The target is a putative transcriptional regulator from Bacillota, possibly a single domain of it.

Target sequence: MLRNEIQNKTGLTRKAIEYYEEKGLINPQKTENGYRDYSENDLEVLIKVSLFRKLGISVTEIEDYLSTGISSLSSVLRRKQHQLEVEEKRSP

Starting binder sequence: DDEDEKDEIEEIKKEYKKILKLFLKILKKEAKSSKSGKIDEDQLKEIVELLENVVKIIIKKKLRKN

This is the structural model for those sequences.
């Protein structure tokens, strides 16, 4: 799919998608005309990144989830929940 | 006047709900994947609950900081 379609589906800006490509989180193929052709895997990665960044999960933690899959997800979320609960107590 | 504040809160909730819905579809598909090791229904339920709790805390923080 082309960039406009992936932006509509993810709600991400062009700059955000370009940033994640530069970080190596997605690697779209180029067509003969030089346009990027985003795969279903690229779309799924961008959806995951979009949510996790909204939750304040770091790019490093996102990379860990992407490499290890759903089995590590509860650990990531438990850590984030504890972090937020600690911050709430410090910021009354 | 108070209705403007309610509209802002609803916009924040809509934004999170949209991307969360997309993520949950992916999560359910990954949980059903046969070769990567199935996540059972209890484990998936725990992940969804944790995710909802984290979203709730973040929305609460956004309302306070504004």

All structures and effects on binding described here come from computational prediction, not from measurement.

The first mutant changes S to G at position 36, a binder loop residue with no stable contact to the target. The swap is predicted to be neutral. The glycine makes no contact either, so little seems to be at stake, and the starting sequence remains the working design.

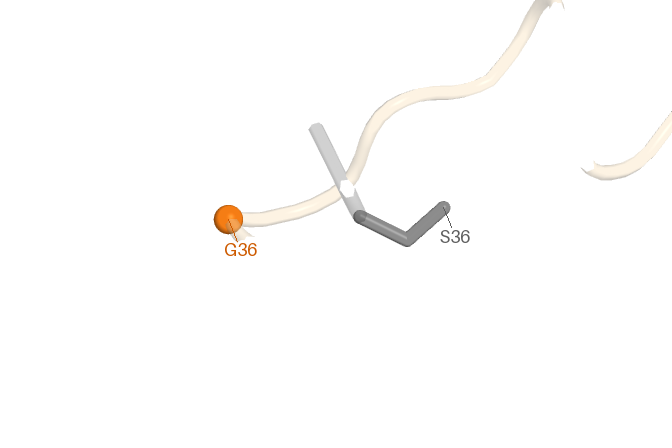
S to G at position 36, with no target residue near enough to draw; in all close-ups the old side chain is gray, the new one orange and target residues blue. Dashes in these pictures mark polar contacts in a single prediction; a bond that most other predictions lack is treated as absent in the text.

In the binder's first helix, F to L at position 23 replaces a ring that lies against target K48, L51, F52, Y65 and L73. Predicted affinity rises, and this becomes the working design. Leucine keeps only target L51 and F52, but binder I19, L22 and I26 gain contacts with target L55, L51 and K48, respectively, while binder E15 and Y16 lose their links to target K54. The smaller side chain may let the helix settle more comfortably on this hydrophobic patch.

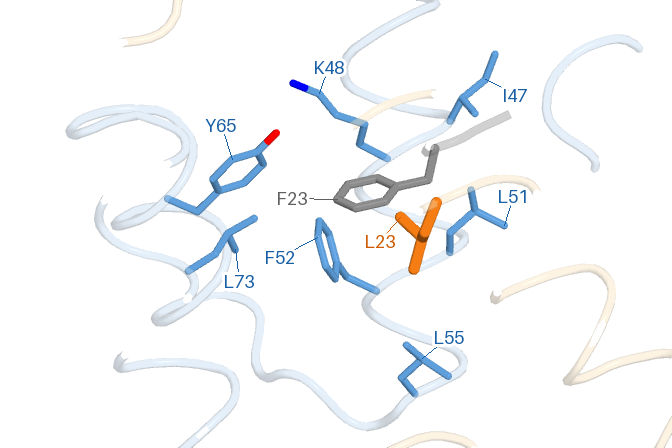
F to L at position 23, with target I47, K48, L51, F52, L55, Y65 and L73.

The next mutant combines I to F at position 26, E to T at position 30 and L to P at position 50. Binder I26 rests on target K48, E30 forms a salt bridge with K48 and a hydrogen bond with Y65, and L50 covers target S74, L77 and R78. The combination is expected to hurt badly. F26 still meets K48, but T30 loses both polar links and P50 loses S74. Proline probably also strains the binder's second helix, although the causes cannot be separated.

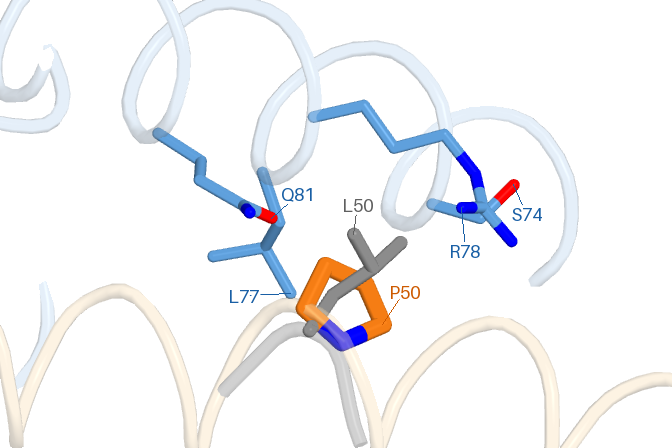
L to P at position 50, with target S74, L77, R78 and Q81.

Another mutant carries Y to Q at position 16, L to F at position 50 and I to K at position 57. The original residues touch target L55, the S74/L77/R78 patch and L84, respectively. Predicted affinity falls sharply. All of those contacts persist, while Q16 adds a hydrogen bond to the backbone of target K54 and K57 reaches target E85. The contacts therefore do not explain the loss.

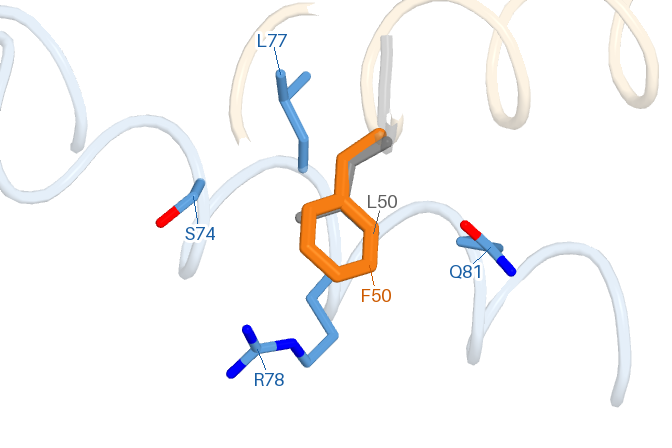
L to F at position 50, with target S74, L77, R78 and Q81.

L to W at position 22, I to Q at position 26 and L to Q at position 50 alter residues that lean on target L51, K48 and the S74/L77/R78 patch. Together they are predicted to be deleterious. W22 spreads over target I47, K48 and L51, but Q26 only grazes target E44, and Q50 gives up R78 while hydrogen bonding to S74. Replacing hydrophobic side chains with amides may cost more than the tryptophan returns.

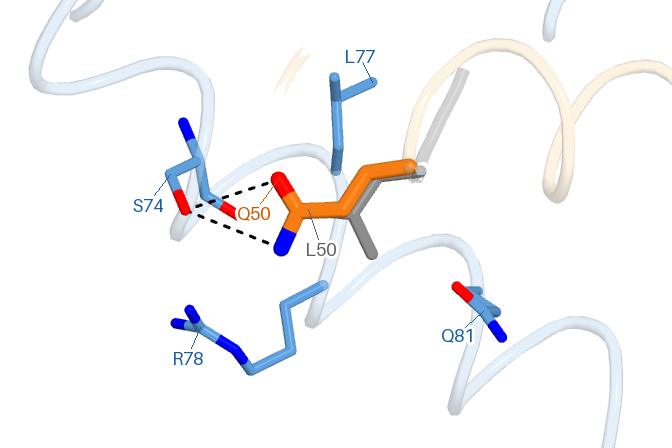
L to Q at position 50, with target S74, L77, R78 and Q81.

I to L at position 57 modifies a second-helix residue that touches target L84. This swap is expected to help and joins the working design. Leucine retains L84 and also reaches target Q81 and E85. Because it branches farther from the backbone, it plausibly fits the target helix better, and it is generally more favorable in a helix than isoleucine.

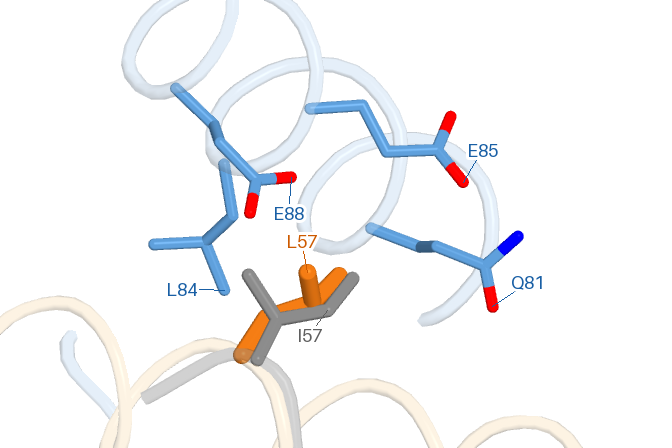
I to L at position 57, with target Q81, L84, E85 and E88.

The following mutant has L to I at position 23, I to Y at position 26 and E to Y at position 30. These sites contact target L51 and F52, K48, and K48 and Y65, respectively. The set is predicted to be strongly deleterious. Y26 touches target I47 and K48, but I23 merely brushes L51 and Y30 has no lasting partner. Weakening the hydrophobic and polar attachments of one helix at once could account for the drop.

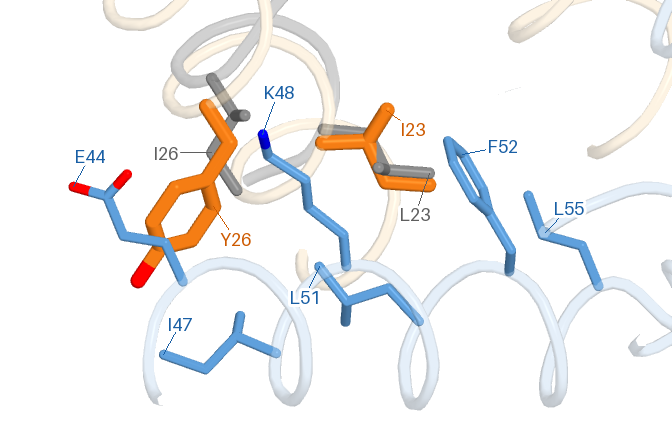
I to Y at position 26 and L to I at position 23, with target E44, I47, K48, L51, F52 and L55.

E to M at position 30, made alone, replaces the glutamate bonded to target K48 and Y65. Predicted affinity falls steeply. Methionine only skims K48, Y65 and I70, and binder L27 loses target I70 and L73. The carboxylate thus appears to hold this end of the helix in a way that a nonpolar chain of similar length cannot.

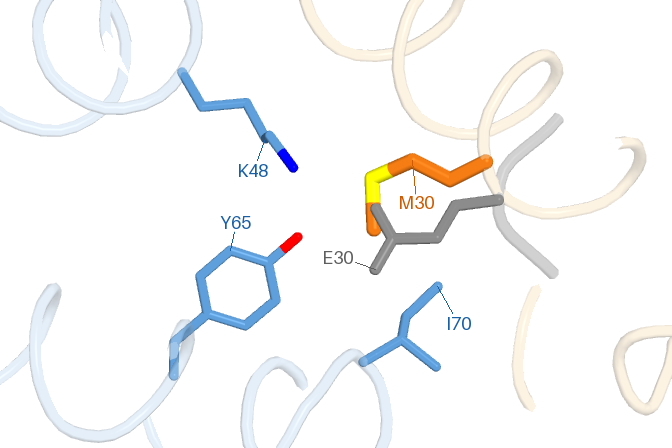
E to M at position 30, with target K48, Y65 and I70.

E to A at position 15, L to A at position 23 and L to F at position 27 come next. Binder E15 lies at the fringe of target K54, L23 sits on target L51 and F52, and L27 meets target I70 and L73. The mutant is expected to hurt. F27 adds F52 to its partners, but A15 touches nothing, A23 hardly reaches L51, and binder Y16 and I19 lose target L55. The added ring apparently does not make up for bulk removed elsewhere.

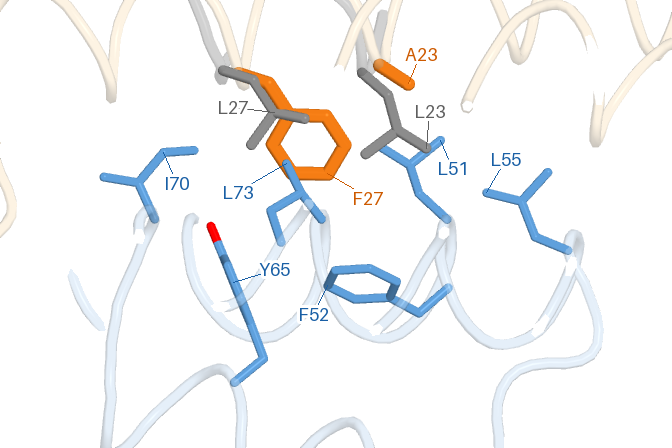
L to F at position 27 and L to A at position 23, with target L51, F52, L55, Y65, I70 and L73.

A further mutant pairs E to D at position 15 and A to L at position 31 with E to R at position 46. Binder E15 and A31 only graze target K54 and I70, whereas E46 forms a salt bridge with target R78. Predicted affinity falls. L31 now rests on I70, but binder I39 loses that residue, and neither D15 nor R46 keeps a contact. Reversing the charge opposite R78 is a likely contributor, though it is not tested alone.

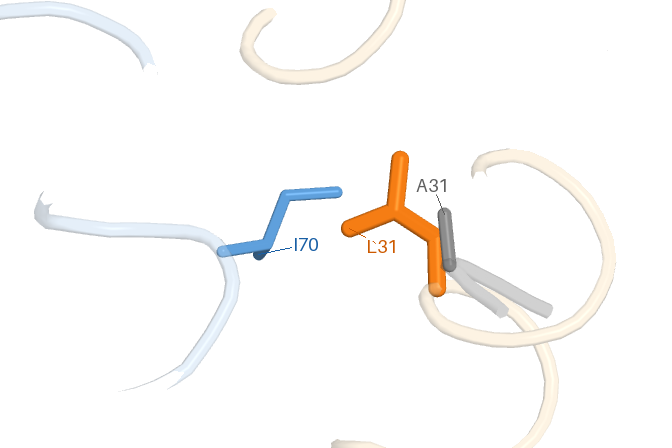
A to L at position 31, with target I70.

E to Q at position 30 puts an amide in place of the carboxylate that binds target K48 and Y65. The swap is predicted to be deleterious, though less so than methionine. Glutamine preserves the hydrogen bond to Y65 but not the salt bridge to K48. With shape nearly unchanged, this suggests that the negative charge itself matters.

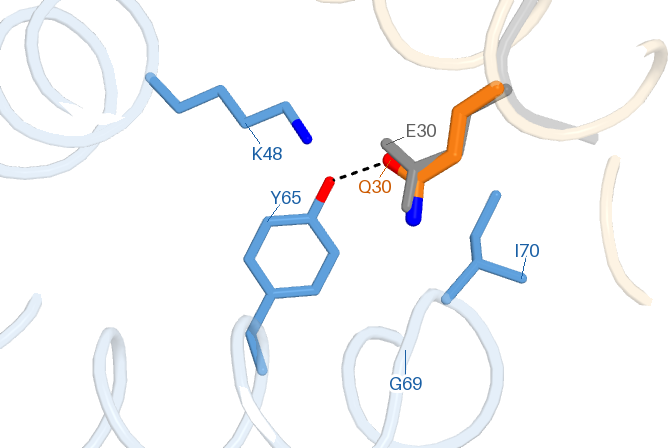
E to Q at position 30, with target K48, Y65, G69 and I70.

E to M at position 15, E to R at position 30 and K to R at position 60 affect a marginal contact with target K54, the links to target K48 and Y65, and a salt bridge to target E88. This mutant is expected to hurt considerably. M15 gains a hold on target K54 and L55, and R60 keeps the bridge. R30, however, only brushes target G69 and I70, and binder L23 loses target L51 and F52. A positive charge near K48 may unseat the helix.

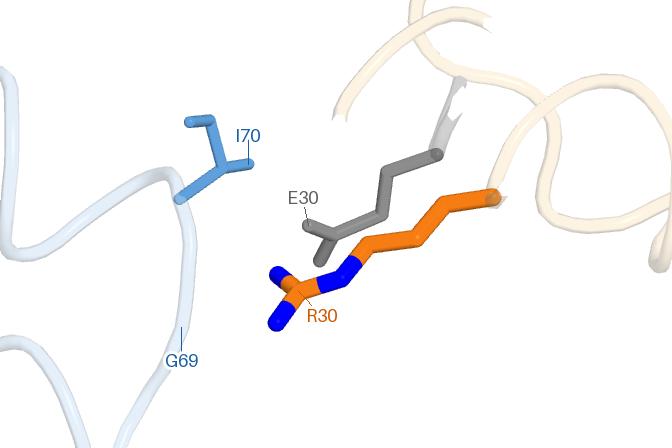
E to R at position 30, with the old binder laid onto the new pose and target G69 and I70 drawn.

The next mutant brings together I to L at position 26, S to G at position 34 and I to V at position 58. Binder I26 touches target K48, S34 is a loop residue without a partner, and I58 touches target L55 and L84. The combination is predicted to be beneficial, and all three swaps enter the working design. L26 spans target E44, I47 and K48, G34 stays free, and V58 keeps only L55. Binder K29 gains a salt bridge to target E44, and binder L27 trades target I70 for F52. A better fit at position 26 is plausible, but no swap can be credited individually.

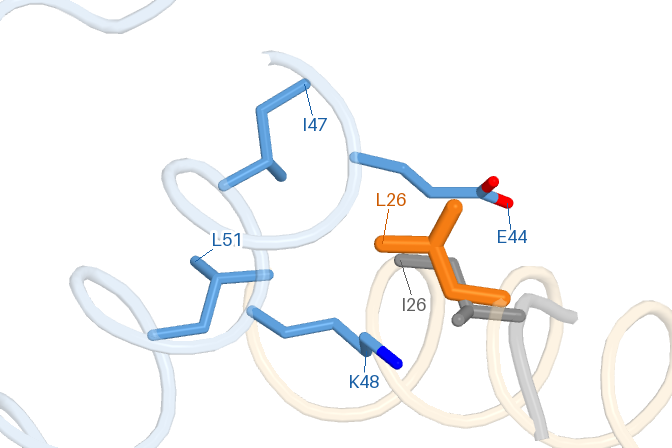
I to L at position 26, with target E44, I47, K48 and L51.

L to D at position 22 changes a residue that now only skims target L51. Predicted affinity is essentially unchanged, and the swap is not kept. Aspartate makes the same faint contact, so the position is probably exposed enough to tolerate a charge.

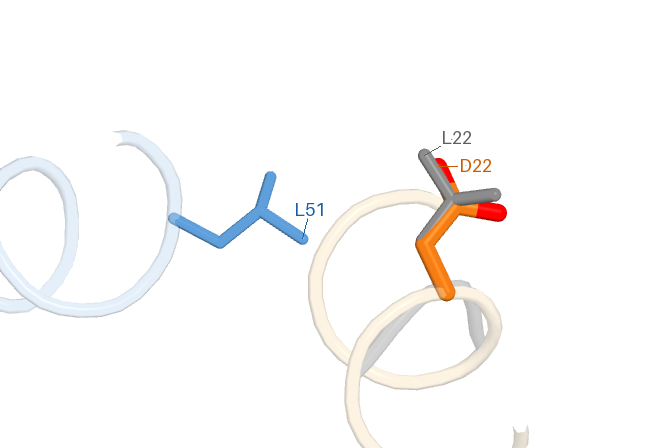
L to D at position 22, with target L51.

L to V at position 27 shortens a side chain lying on target F52 and L73. The effect is predicted to be neutral, and leucine stays. Valine holds only L73, while binder L23 and V54 pick up target L55 and V54 loses target L77. These small adjustments may roughly cancel.

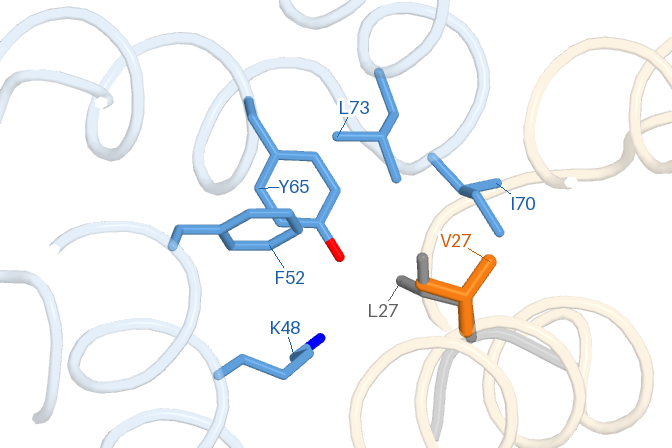
L to V at position 27, with target K48, F52, Y65, I70 and L73.

L to Q at position 23 alters the residue seated on target L51 and F52. Predicted affinity falls markedly. Glutamine keeps both neighbors and even hydrogen bonds to the backbone of target K48, but binder L27 loses F52. One hydrogen bond probably cannot repay the cost of burying an amide in a hydrophobic site.

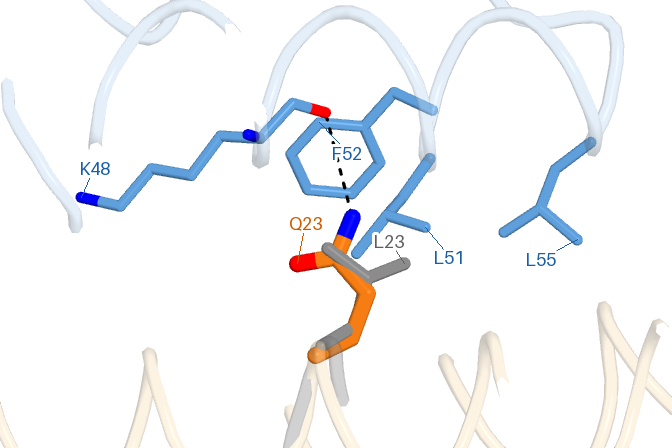
L to Q at position 23, with target K48, L51, F52 and L55.

L to E at position 26, E to R at position 30 and S to G at position 36 are made together. Binder L26 covers target E44, I47 and K48, E30 binds target K48 and Y65, and S36 by now hydrogen bonds to the backbone of target I70. The mutant is predicted to be highly deleterious. The binder shifts on the target, leaving E26 just within reach of I70 and both R30 and G36 without partners. The charge changes seem the likelier cause, although the earlier tolerance of G36 may no longer apply.

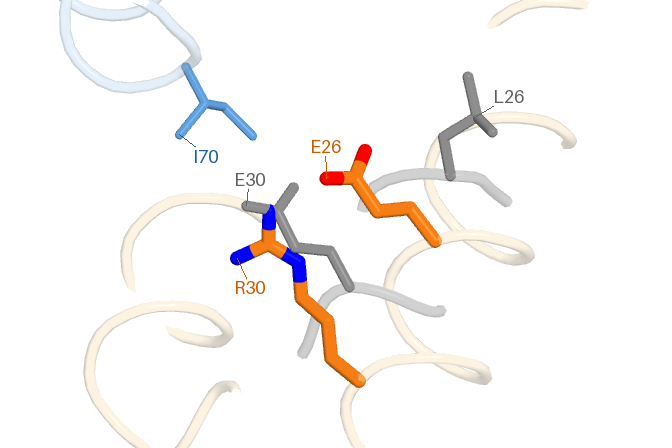
L to E at position 26 and E to R at position 30, with the old binder laid onto the new pose and target I70 drawn.

L to D at position 26, on its own, replaces the leucine against target E44, I47 and K48. It is expected to hurt greatly. Aspartate forms a salt bridge with K48 and a hydrogen bond with target Y65, but the binder moves, and its Y16 and I19 lose target L55. The new polar links seem to come at the expense of the hydrophobic fit along the helix.

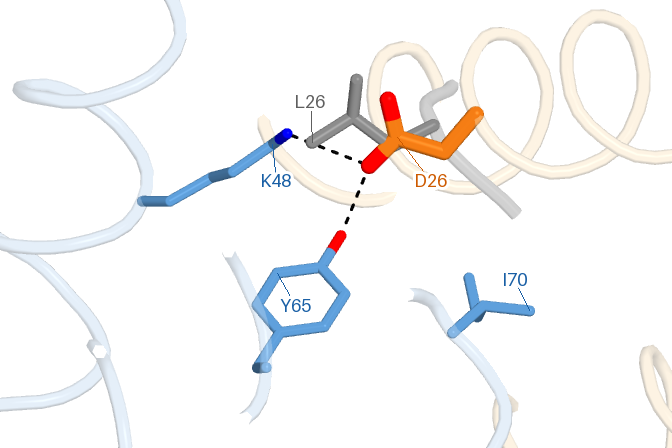
L to D at position 26, with the old binder laid onto the new pose and target K48, Y65 and I70 drawn.

The best design overall carries F to L at position 23, I to L at positions 26 and 57, S to G at position 34 and I to V at position 58. Its predicted affinity is far above that of the start, and its interface is modelled with confidence.

Final binder sequence: DDEDEKDEIEEIKKEYKKILKLLLKLLKKEAKSGKSGKIDEDQLKEIVELLENVVKLVIKKKLRKN

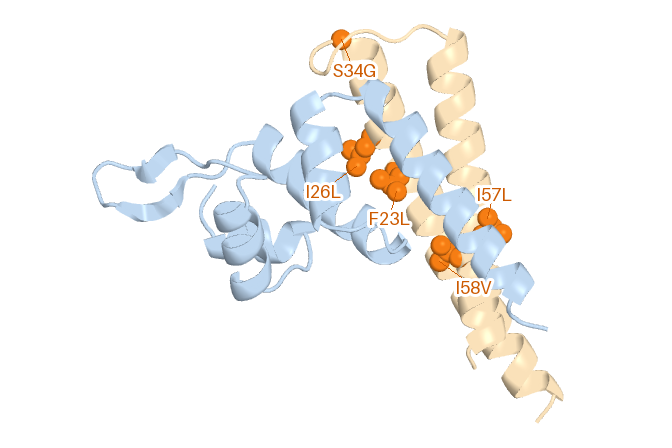
The final complex, with the target pale blue, the binder pale orange and side chains that differ from the start as orange spheres.

For this target, the predictions favor two helices bearing medium-sized hydrophobic side chains, edged by complementary charges. On the binder's first helix, leucine is preferred at position 23, against target L51 and F52, and the best design also has it at position 26, against target E44, I47 and K48. Position 30 needs glutamate, which engages both target K48 and Y65. Position 22 tolerates aspartate, and position 27 accepts valine.

On the second helix, the predictions favor leucine at position 57, facing target Q81, L84 and E85. They also support keeping L50 on target S74, L77 and R78 and E46 opposite R78, although these binder residues are changed only alongside others. The swaps to avoid are glutamine at position 23, aspartate at position 26 and loss of the negative charge at position 30. A new hydrogen bond or salt bridge is not expected to compensate for giving up the leucine at position 23 or 26.